Researcher: What is the target?

Modeller: An XRE family transcriptional regulator from Hyphomicrobiales, possibly just one domain of it.

Researcher: The target sequence is: MTPEQCRAARGWLDWSQDNLASAAHVSLSTVRDFEKSRHVPIANNLAAMEAALEMQGIVFVDDGGTYGITYAKPEKEQGALDGIN

The starting antibody Fv, numbered sequentially along each chain, is: VH: EVQLVESGGGVVQPGRSLRLSCAASGFTFSSYQMHWVRQAPGKGLEWVAVILLNGRYKYYADSVKGRFTISRDNSKSTLYLQMNNLRAEDTAVYYCARIELFYSPSSGGIIVYGSYWGQGTLVTVSS VL: QSVLTQPPSVSAAPGQKVTISCSGSSSIVNIDTVSWYQQLPGTAPKLLIYDSSKRASGIPDRFSGSKSGTSATLGITGLQTGDEADYYCGTPTINPIYLVFGGGTKLTVL

In silico complex, binder last:
């Protein structure tokens, strides 16, 4: 996940930096400094930030010079047939 | 419907290796983190490992760290667990699970929103 | 390594009410949500309660959940012989990503 992808993912979800910090259990300054390209978080923090966005349905694309995000709406009920396809 | 089918369980001697597979269907596999959870006979549930959507991030319980490797092939909708240097304590039913985590603004935290489990595969480590 | 403590067993007669507790250890400072799972004999676990108090789809309202601080409770009223199962509380973490289960509670319906 790049700073650009992180900002795009938050934009899609309509999340503030504080929302991401709360969801990932990281400090607000960790999110802010990452997105400003001031500091790369430690591996656990970066993974938690990425996981928090992925939990909401964000998929990060890093393929052959194509970079971005996609969104797949998550399933939210156990025992219900999910959106098969 | 969501289906998860584990395979590759069996009886092995201590110190040997075994690879578990989980075939997933009925959902977009690449959009979900996947888990392994085990249960020793007559015991409780023990979380084993998780792998994130593209396989970049993997996490393990301390009891298996350094011996087990979780992996996924999104093109085949298949989850794997490579188990090396097996011990008697690893004897359990191993479940493949899609455990849905979601940030709830109203709760202010991460919730388990849904979970789907396979039937499990038995691994017995015995001399 | 359960950091969630449950009673090992509870029992009650058909038609009665039972509660099952789940308590966090001091190391779980940010546990705000609890999920509950039913495991019938010989089957995989099934989600009953999520977000501490919400019933999963298809779960009857005689199952209820509540949370106060680092403690959670599963309530089951109108007990049926088919409710005889193991019950687990669980909580997710994210940094690092980890799923924590309680030790489990065996419910016997006498």
């Amino acid at each position: 996940m790049t700073p650009e992808q992180c900002r795009a993912a938050r934009g899609w979800l309509d999340w503030s930096q504080d929302n991401l910090a709360s969801a990932a259990h990281v400090s607000l300054s960790t999110v802010r400094d990452f997105e400003k390209s001031r500091h790369v978080p430690i591996a656990n923090n970066l993974a938690a930030m990425e996981a928090a966005l992925e939990m909401q349905g964000i998929v990060f694309v890093d393929d052959g010079g194509t970079y971005g995000i996609t969104y797949a709406k998550p399933e939210k009920e156990q025992g219900a047939l999910d959106g098969i396809n | 419907e969501v289906q998860l089918v584990e395979s590759g369980g069996g009886v092995v001697q201590p110190g040997r290796s075994l690879r578990l597979s989980c075939a997933a269907s009925g959902f977009t596999f690449s959009s979900y983190q996947m888990h392994w959870v085990r249960q020793a006979p007559g015991k409780g549930l023990e979380w084993v490992a998780v792998i994130l959507l593209n396989g970049r991030y993997k996490y393990y319980a301390d009891s298996v760290k350094g011996r087990f490797t979780i992996s996924r092939d999104n093109s085949k909708s298949t989850l794997y667990l490579q188990m090396n240097n097996l011990r008697a304590e690893d004897t359990a039913v191993y479940y493949c699970a899609r455990i849905e985590l979601f940030y709830s603004p109203s709760s202010g935290g991460i919730i388990v929103y849904g979970s789907y489990w396979g039937q499990g595969t038995l691994v017995t480590v015995s001399s | 390594q359960s950091v969630l403590t449950q009673p090992p067993s509870v029992s009650a007669a058909p038609g009665q009410k039972v509660t099952i507790s789940c308590s966090g250890s001091s190391s779980i400072v940010n546990i705000d949500t609890v999920s509950w799972y039913q495991q019938l004999p010989g089957t995989a676990p099934k989600l009953l309660i999520y977000d501490s108090s919400k019933r999963a789809s298809g779960i009857p309202d005689r199952f209820s959940g509540s949370k106060s601080g680092t403690s959670a409770t599963l309530g089951i009223t109108g007990l049926q012989t088919g409710d005889e199962a193991d019950y687990y509380c669980g909580t997710p973490t994210i940094n690092p990503i980890y799923l924590v289960f309680g030790g489990g509670t065996k419910l016997t319906v006498l």

Where is the site?

Modeller: It spans helical stretches around target A23 and A47 to Q56, plus a loop around E75. All structures and binding effects here come from computation, not measurement.

Researcher: The first round makes heavy-chain Y59->I and Y103->D. Y59 grazes target A47, while Y103 packs against target W15, S22 and A23 and hydrogen-bonds through its backbone to Q56.

Modeller: Predicted affinity decreases sharply, and no reliable pose emerges. A charged aspartate probably suits that largely nonpolar patch badly, though either substitution could contribute.

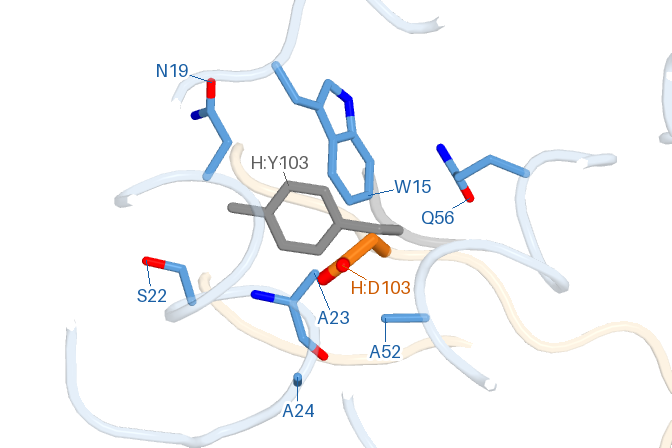
Heavy-chain Y103->D laid onto the earlier pose near target W15 and A23, with the old side chain gray, the new orange and the target blue. The close-ups each come from a single predicted structure, whose polar contacts are dashed; the discussion ignores those that don't recur across predictions.

Researcher: What about heavy-chain F27->Y, E100->A and Y103->S with light-chain I97->Y? Besides Y103's contacts, E100 brushes target E75, I97 meets target A51, and F27 has no steady partner.

Modeller: Predicted binding is reduced, and the pose is again uncertain. Serine may be too small to cover target W15.

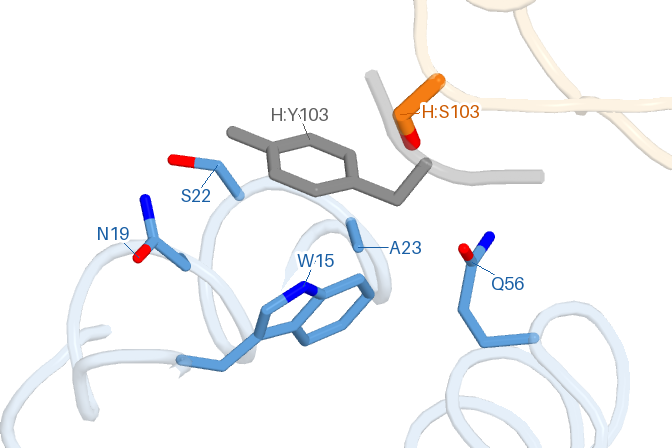
Heavy-chain Y103->S near target W15, S22 and A23.

Researcher: Next come heavy-chain S31->Y and N54->S. S31 hardly reaches target A72, and N54 only skims target E50 and F60.

Modeller: Predicted affinity increases greatly, making this the baseline. The pose shifts, with Y31 resting on target A72 and E75, and both S54 and the heavy-chain L53 backbone hydrogen-bonding to target E54. These gains plausibly outweigh heavy-chain R56's lost salt bridge to target E50.

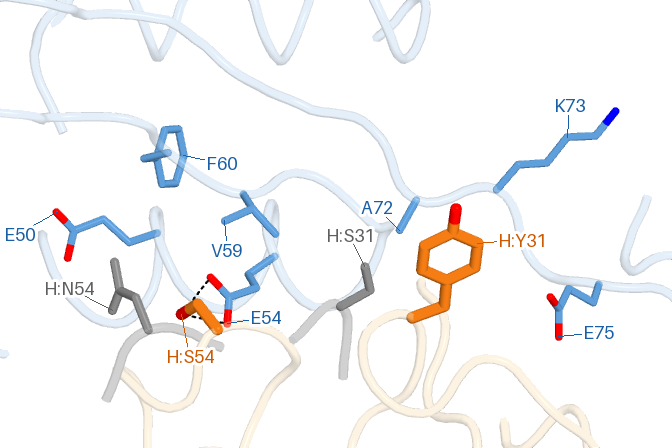
Heavy-chain N54->S and S31->Y with target E54, A72 and E75.

Researcher: And heavy-chain T28->Y with Y103->I? T28 hydrogen-bonds to target E75 through backbone and side chain, and Y103 still covers target W15, S22 and A23.

Modeller: This is a poorer predicted binder. I103 keeps target W15 and A23 but trades S22 for A52 and Q56 in a shifted pose. Y28 makes no lasting contact, so the missing hydrogen bonds may matter.

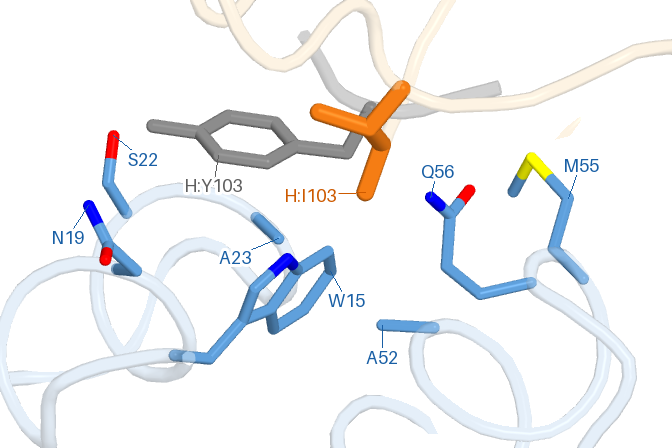
Heavy-chain Y103->I beside target W15, A23 and A52.

Researcher: How do heavy-chain L52->F and L53->T fare? L52 lies against target A51 and E54, and L53 against target E54, G57 and V59.

Modeller: The predicted effect is strongly negative. The pose moves, and although F52 retains its partners, T53 keeps only the backbone hydrogen bond. Threonine is probably too short and polar to replace leucine's packing.

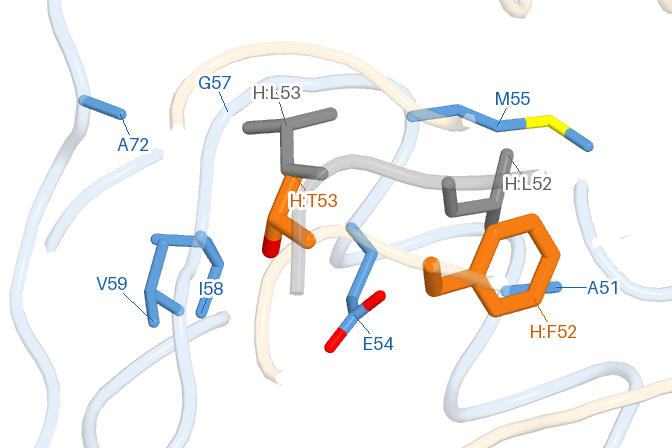
Heavy-chain L53->T and L52->F near target A51, E54 and V59.

Researcher: Take heavy-chain R56->P and Y57->S with light-chain S57->A and I97->F. R56 hydrogen-bonds to target F60's backbone, and Y57 to target E50 while covering E50, A51 and E54. Light-chain S57 grazes target G79, and I97 touches target A51.

Modeller: Together they are predicted to diminish binding. P56 loses contact, and heavy-chain S57 only hydrogen-bonds to target E54. Light-chain A57 and F97 pack against target G79 and M55 respectively, apparently too little to replace the tyrosine ring.

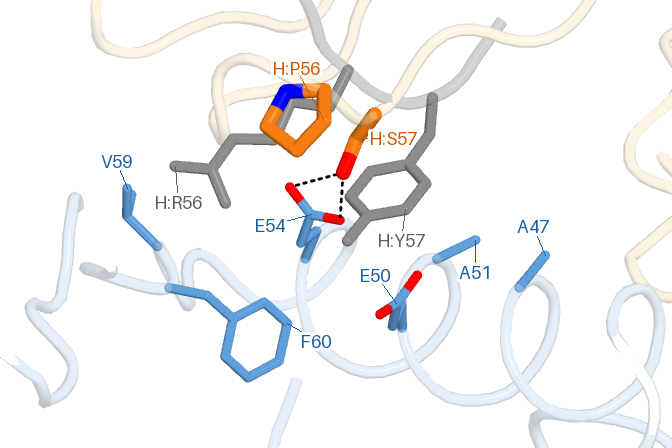
Heavy-chain Y57->S and R56->P near target E50, E54 and F60.

Researcher: Now heavy-chain S54->K and Y103->H, with light-chain I94->Q and N95->H. S54 bonds to target E54, Y103 occupies target W15's patch, I94 meets target H25, and N95 contacts target H25, N45 and A48.

Modeller: Predicted binding is greatly reduced. In a shifted pose, K54 reaches target V59 but lacks serine's side-chain bond, H103 loses target S22, Q94 scarcely touches anything, and H95 holds only target H25. These losses may add up.

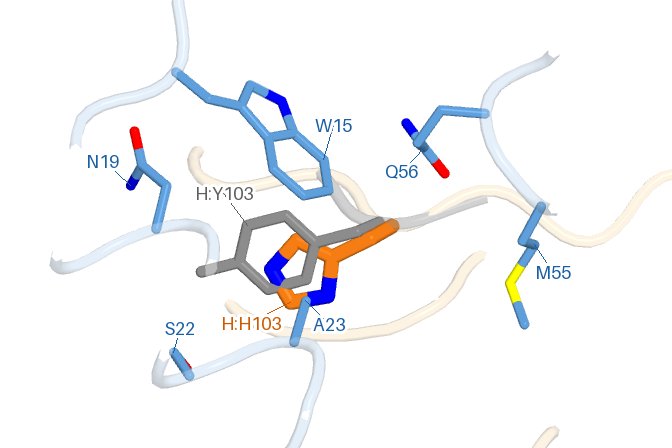
Heavy-chain Y103->H beside target W15, S22 and A23.

Researcher: What of heavy-chain Y113->K and light-chain A56->P? Neither touches the target steadily in the baseline.

Modeller: Predicted binding is improved, and both are carried forward. Neither new residue makes steady contact, while light-chain N95 swaps its contacts with target N45 and A48 for packing against H25. The contacts don't explain the gain.

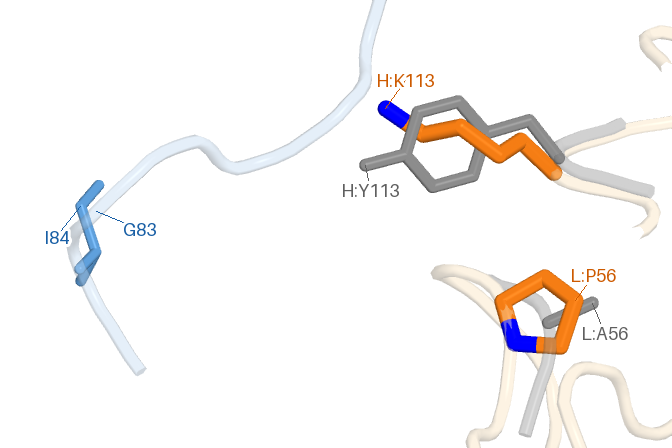
Heavy-chain Y113->K and light-chain A56->P with target G83 and I84.

Researcher: Consider heavy-chain Y31->W and Y57->V. Y31 sits on target A72 and E75, and Y57 on target E50, A51 and E54.

Modeller: The result is a much poorer predicted binder. W31 spreads across target A72 to E75, but the pose shifts and heavy-chain R98 loses its salt bridge to target E77. V57 gives up target E54 and cannot hydrogen-bond to E50, a likely cost.

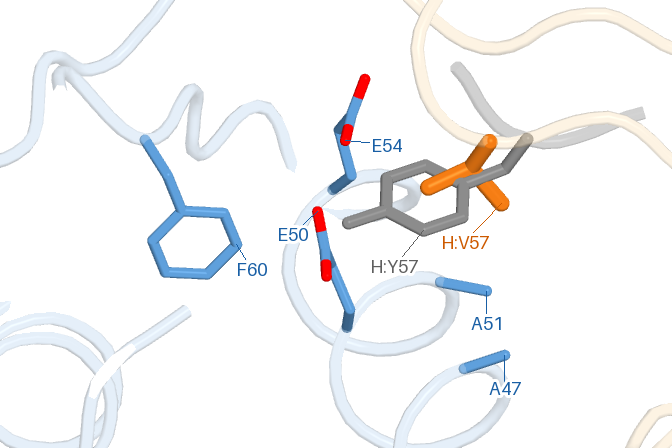
Heavy-chain Y57->V near target E50, A51 and E54.

Researcher: And heavy-chain L101->P with F102->L, which pack against target M55 and Q56 respectively?

Modeller: Predicted affinity decreases steeply. Both partners remain, but heavy-chain Y31 loses target E75 and R98 loses target E77. Proline may distort the loop, or leucine may offer too little surface.

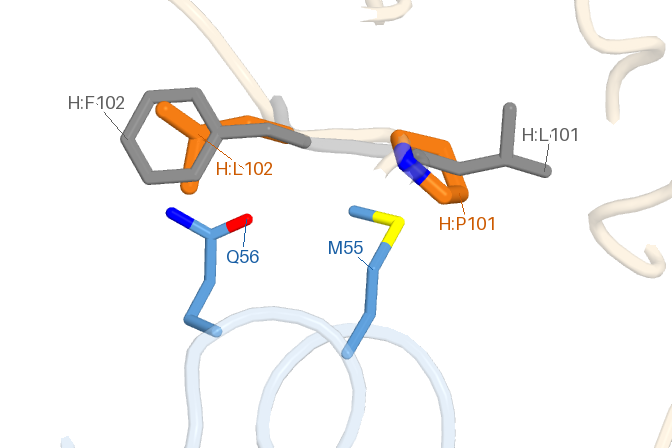
Heavy-chain F102->L and L101->P with target M55 and Q56.

Researcher: Suppose heavy-chain L52->F comes with R56->G. L52 touches target A51 and E54, while R56 now forms a salt bridge with target E54 and bonds to F60's backbone.

Modeller: The predicted effect is negative. G56 loses both interactions, F52 moves from target A51 to M55, and heavy-chain L53 lets go of target E54 and G57. The bulkier ring or flexible glycine may unseat this loop.

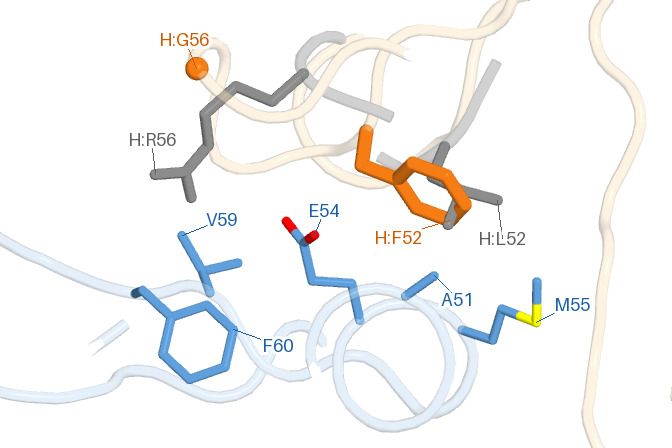
Heavy-chain L52->F and R56->G near target E54, M55 and F60.

Researcher: How about heavy-chain F102->M and Y103->K? These rings face target Q56 and the target's W15 patch respectively.

Modeller: They are predicted to diminish binding severely. M102 hardly reaches target Q56, and K103 retains only target W15. Flexible chains probably cover this surface less well than rings.

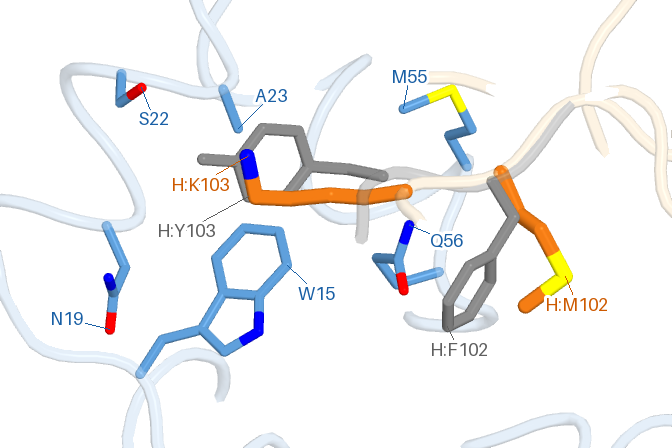
Heavy-chain Y103->K and F102->M near target W15 and Q56.

Researcher: Next are heavy-chain L52->F, L53->I and S54->N with light-chain S52->A. All three heavy-chain residues engage target E54, L52 and L53 also reaching target A51, G57 and V59. Light-chain S52 has no steady contact.

Modeller: Predicted binding is heavily reduced. F52 keeps its partners, but I53 holds only target V59 and N54 merely brushes the surface. The pose shifts, and heavy-chain T28 and Y31 lose target E75. Losing the hydrogen bonds to both glutamates is a likely cause.

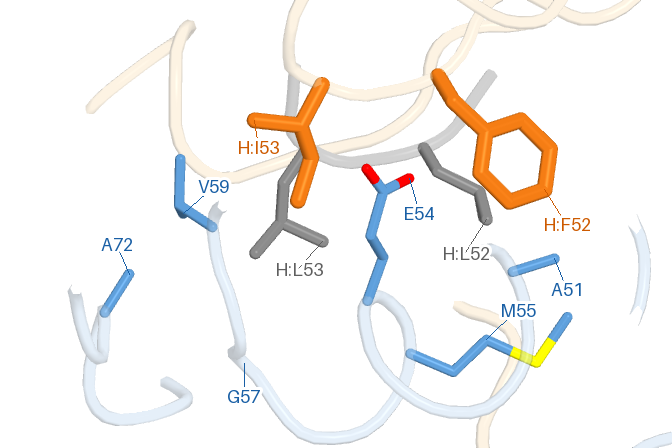
Heavy-chain L53->I and L52->F near target A51, E54 and V59.

Researcher: What happens with heavy-chain T28->R, L52->Y, Y57->W and Y103->K? T28 holds target E75, L52 and Y57 share target A51 and E54, and Y103 covers target W15.

Modeller: Predicted affinity decreases markedly, with no trustworthy pose. Larger rings may crowd the target helix, but four established contacts change at once.

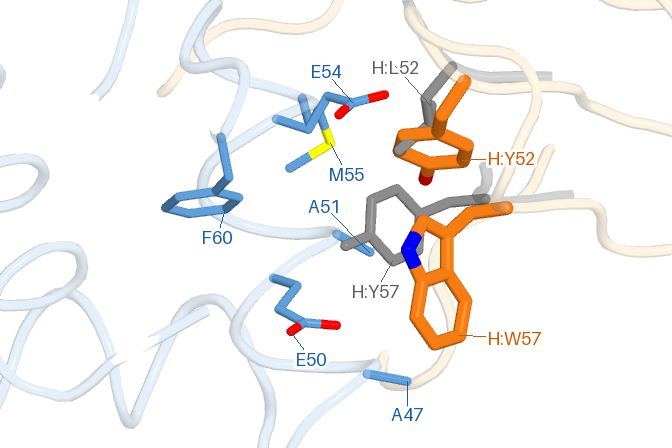
Heavy-chain Y57->W and L52->Y laid onto the earlier pose near target E50, A51 and E54.

Researcher: And heavy-chain Y31->I with Y32->F? Y31 rests on target A72 and E75, and Y32 hydrogen-bonds to E75's backbone and side chain.

Modeller: This pair gives a poorer predicted binder. I31 touches target A72 and P74, while F32, lacking the hydroxyl, has no steady contact. Releasing target E75 probably explains it.

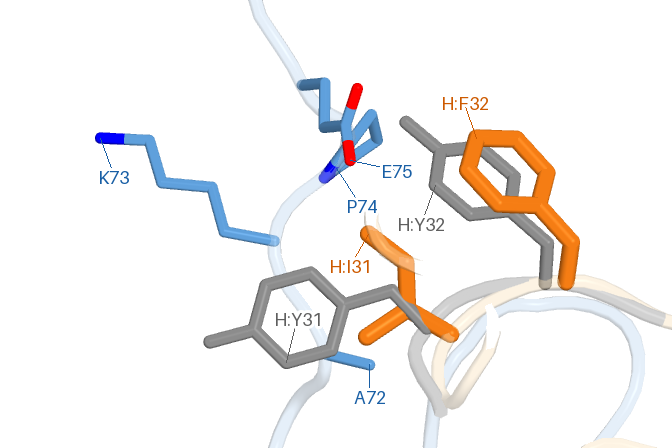
Heavy-chain Y31->I and Y32->F beside target A72, P74 and E75.

Researcher: Take heavy-chain G26->H, Y31->K and Y103->F with light-chain Y98->T. Y31 meets target A72 and E75, Y103 meets target W15, S22, A23 and Q56, and the others lack steady contacts.

Modeller: The set is predicted to boost binding and becomes the baseline. K31 keeps the packing and adds a salt bridge to target E75 and a hydrogen bond to target K73's backbone, though heavy-chain Y32 loses one bond to E75. F103 preserves tyrosine's contacts, and H26 and T98 make no steady ones. Charge pairing plausibly helps, but no substitution is isolated.

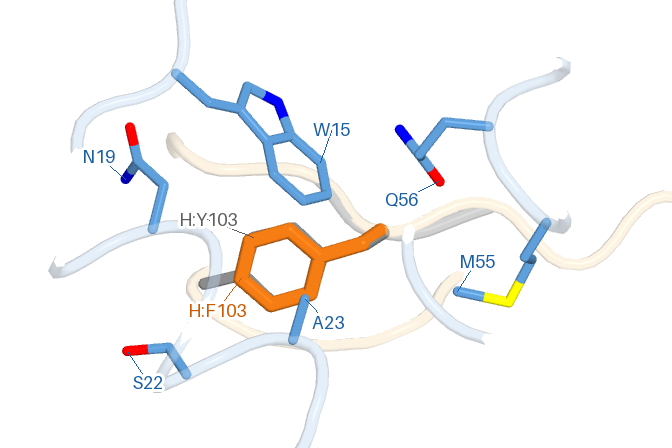
Heavy-chain Y103->F beside target W15, S22, A23 and Q56.

Researcher: Which design is best overall?

Modeller: That one, a far better predicted binder than the start, with a confidently modelled interface. It carries heavy-chain G26->H, S31->K, N54->S, Y103->F and Y113->K, and light-chain A56->P and Y98->T.

Its sequence is: VH: EVQLVESGGGVVQPGRSLRLSCAASHFTFSKYQMHWVRQAPGKGLEWVAVILLSGRYKYYADSVKGRFTISRDNSKSTLYLQMNNLRAEDTAVYYCARIELFFSPSSGGIIVKGSYWGQGTLVTVSS VL: QSVLTQPPSVSAAPGQKVTISCSGSSSIVNIDTVSWYQQLPGTAPKLLIYDSSKRPSGIPDRFSGSKSGTSATLGITGLQTGDEADYYCGTPTINPITLVFGGGTKLTVL

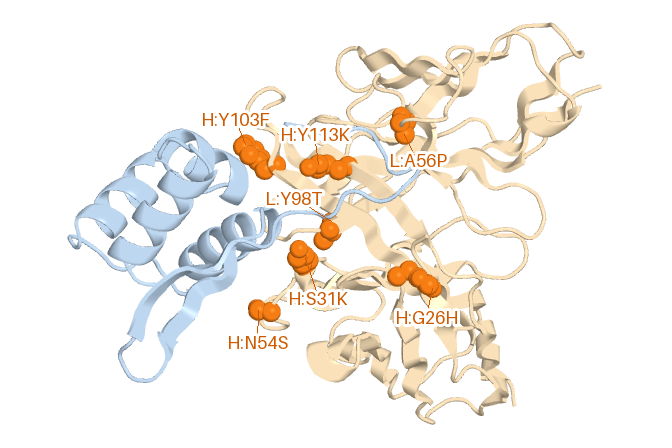
The whole final complex, with the target pale blue, the binder pale orange and side chains that differ from the start as orange spheres.

Researcher: So what does this target want?

Modeller: The predictions favor hydrogen-bond donors and positive charges facing its acidic loop: heavy-chain T28, K31 and Y32 at target E75, and R98 at target E77. Around target E50 to V59, they favor leucines at heavy-chain 52 and 53, a small hydroxyl at 54 and tyrosine at 57. Heavy-chain L101 and F102 cover target M55 and Q56, and the target's W15 patch suits phenylalanine or tyrosine at heavy-chain 103. Light-chain I94, N95 and I97 complete the interface around target A24, H25, A48 and A51.

They disfavor small, charged or aliphatic residues at heavy-chain 103, bigger rings at 52, shorter side chains at 57, and giving up hydrogen bonds to target E54 or E75 without replacing them. Substitutions always come in groups here, so each preference is an inference.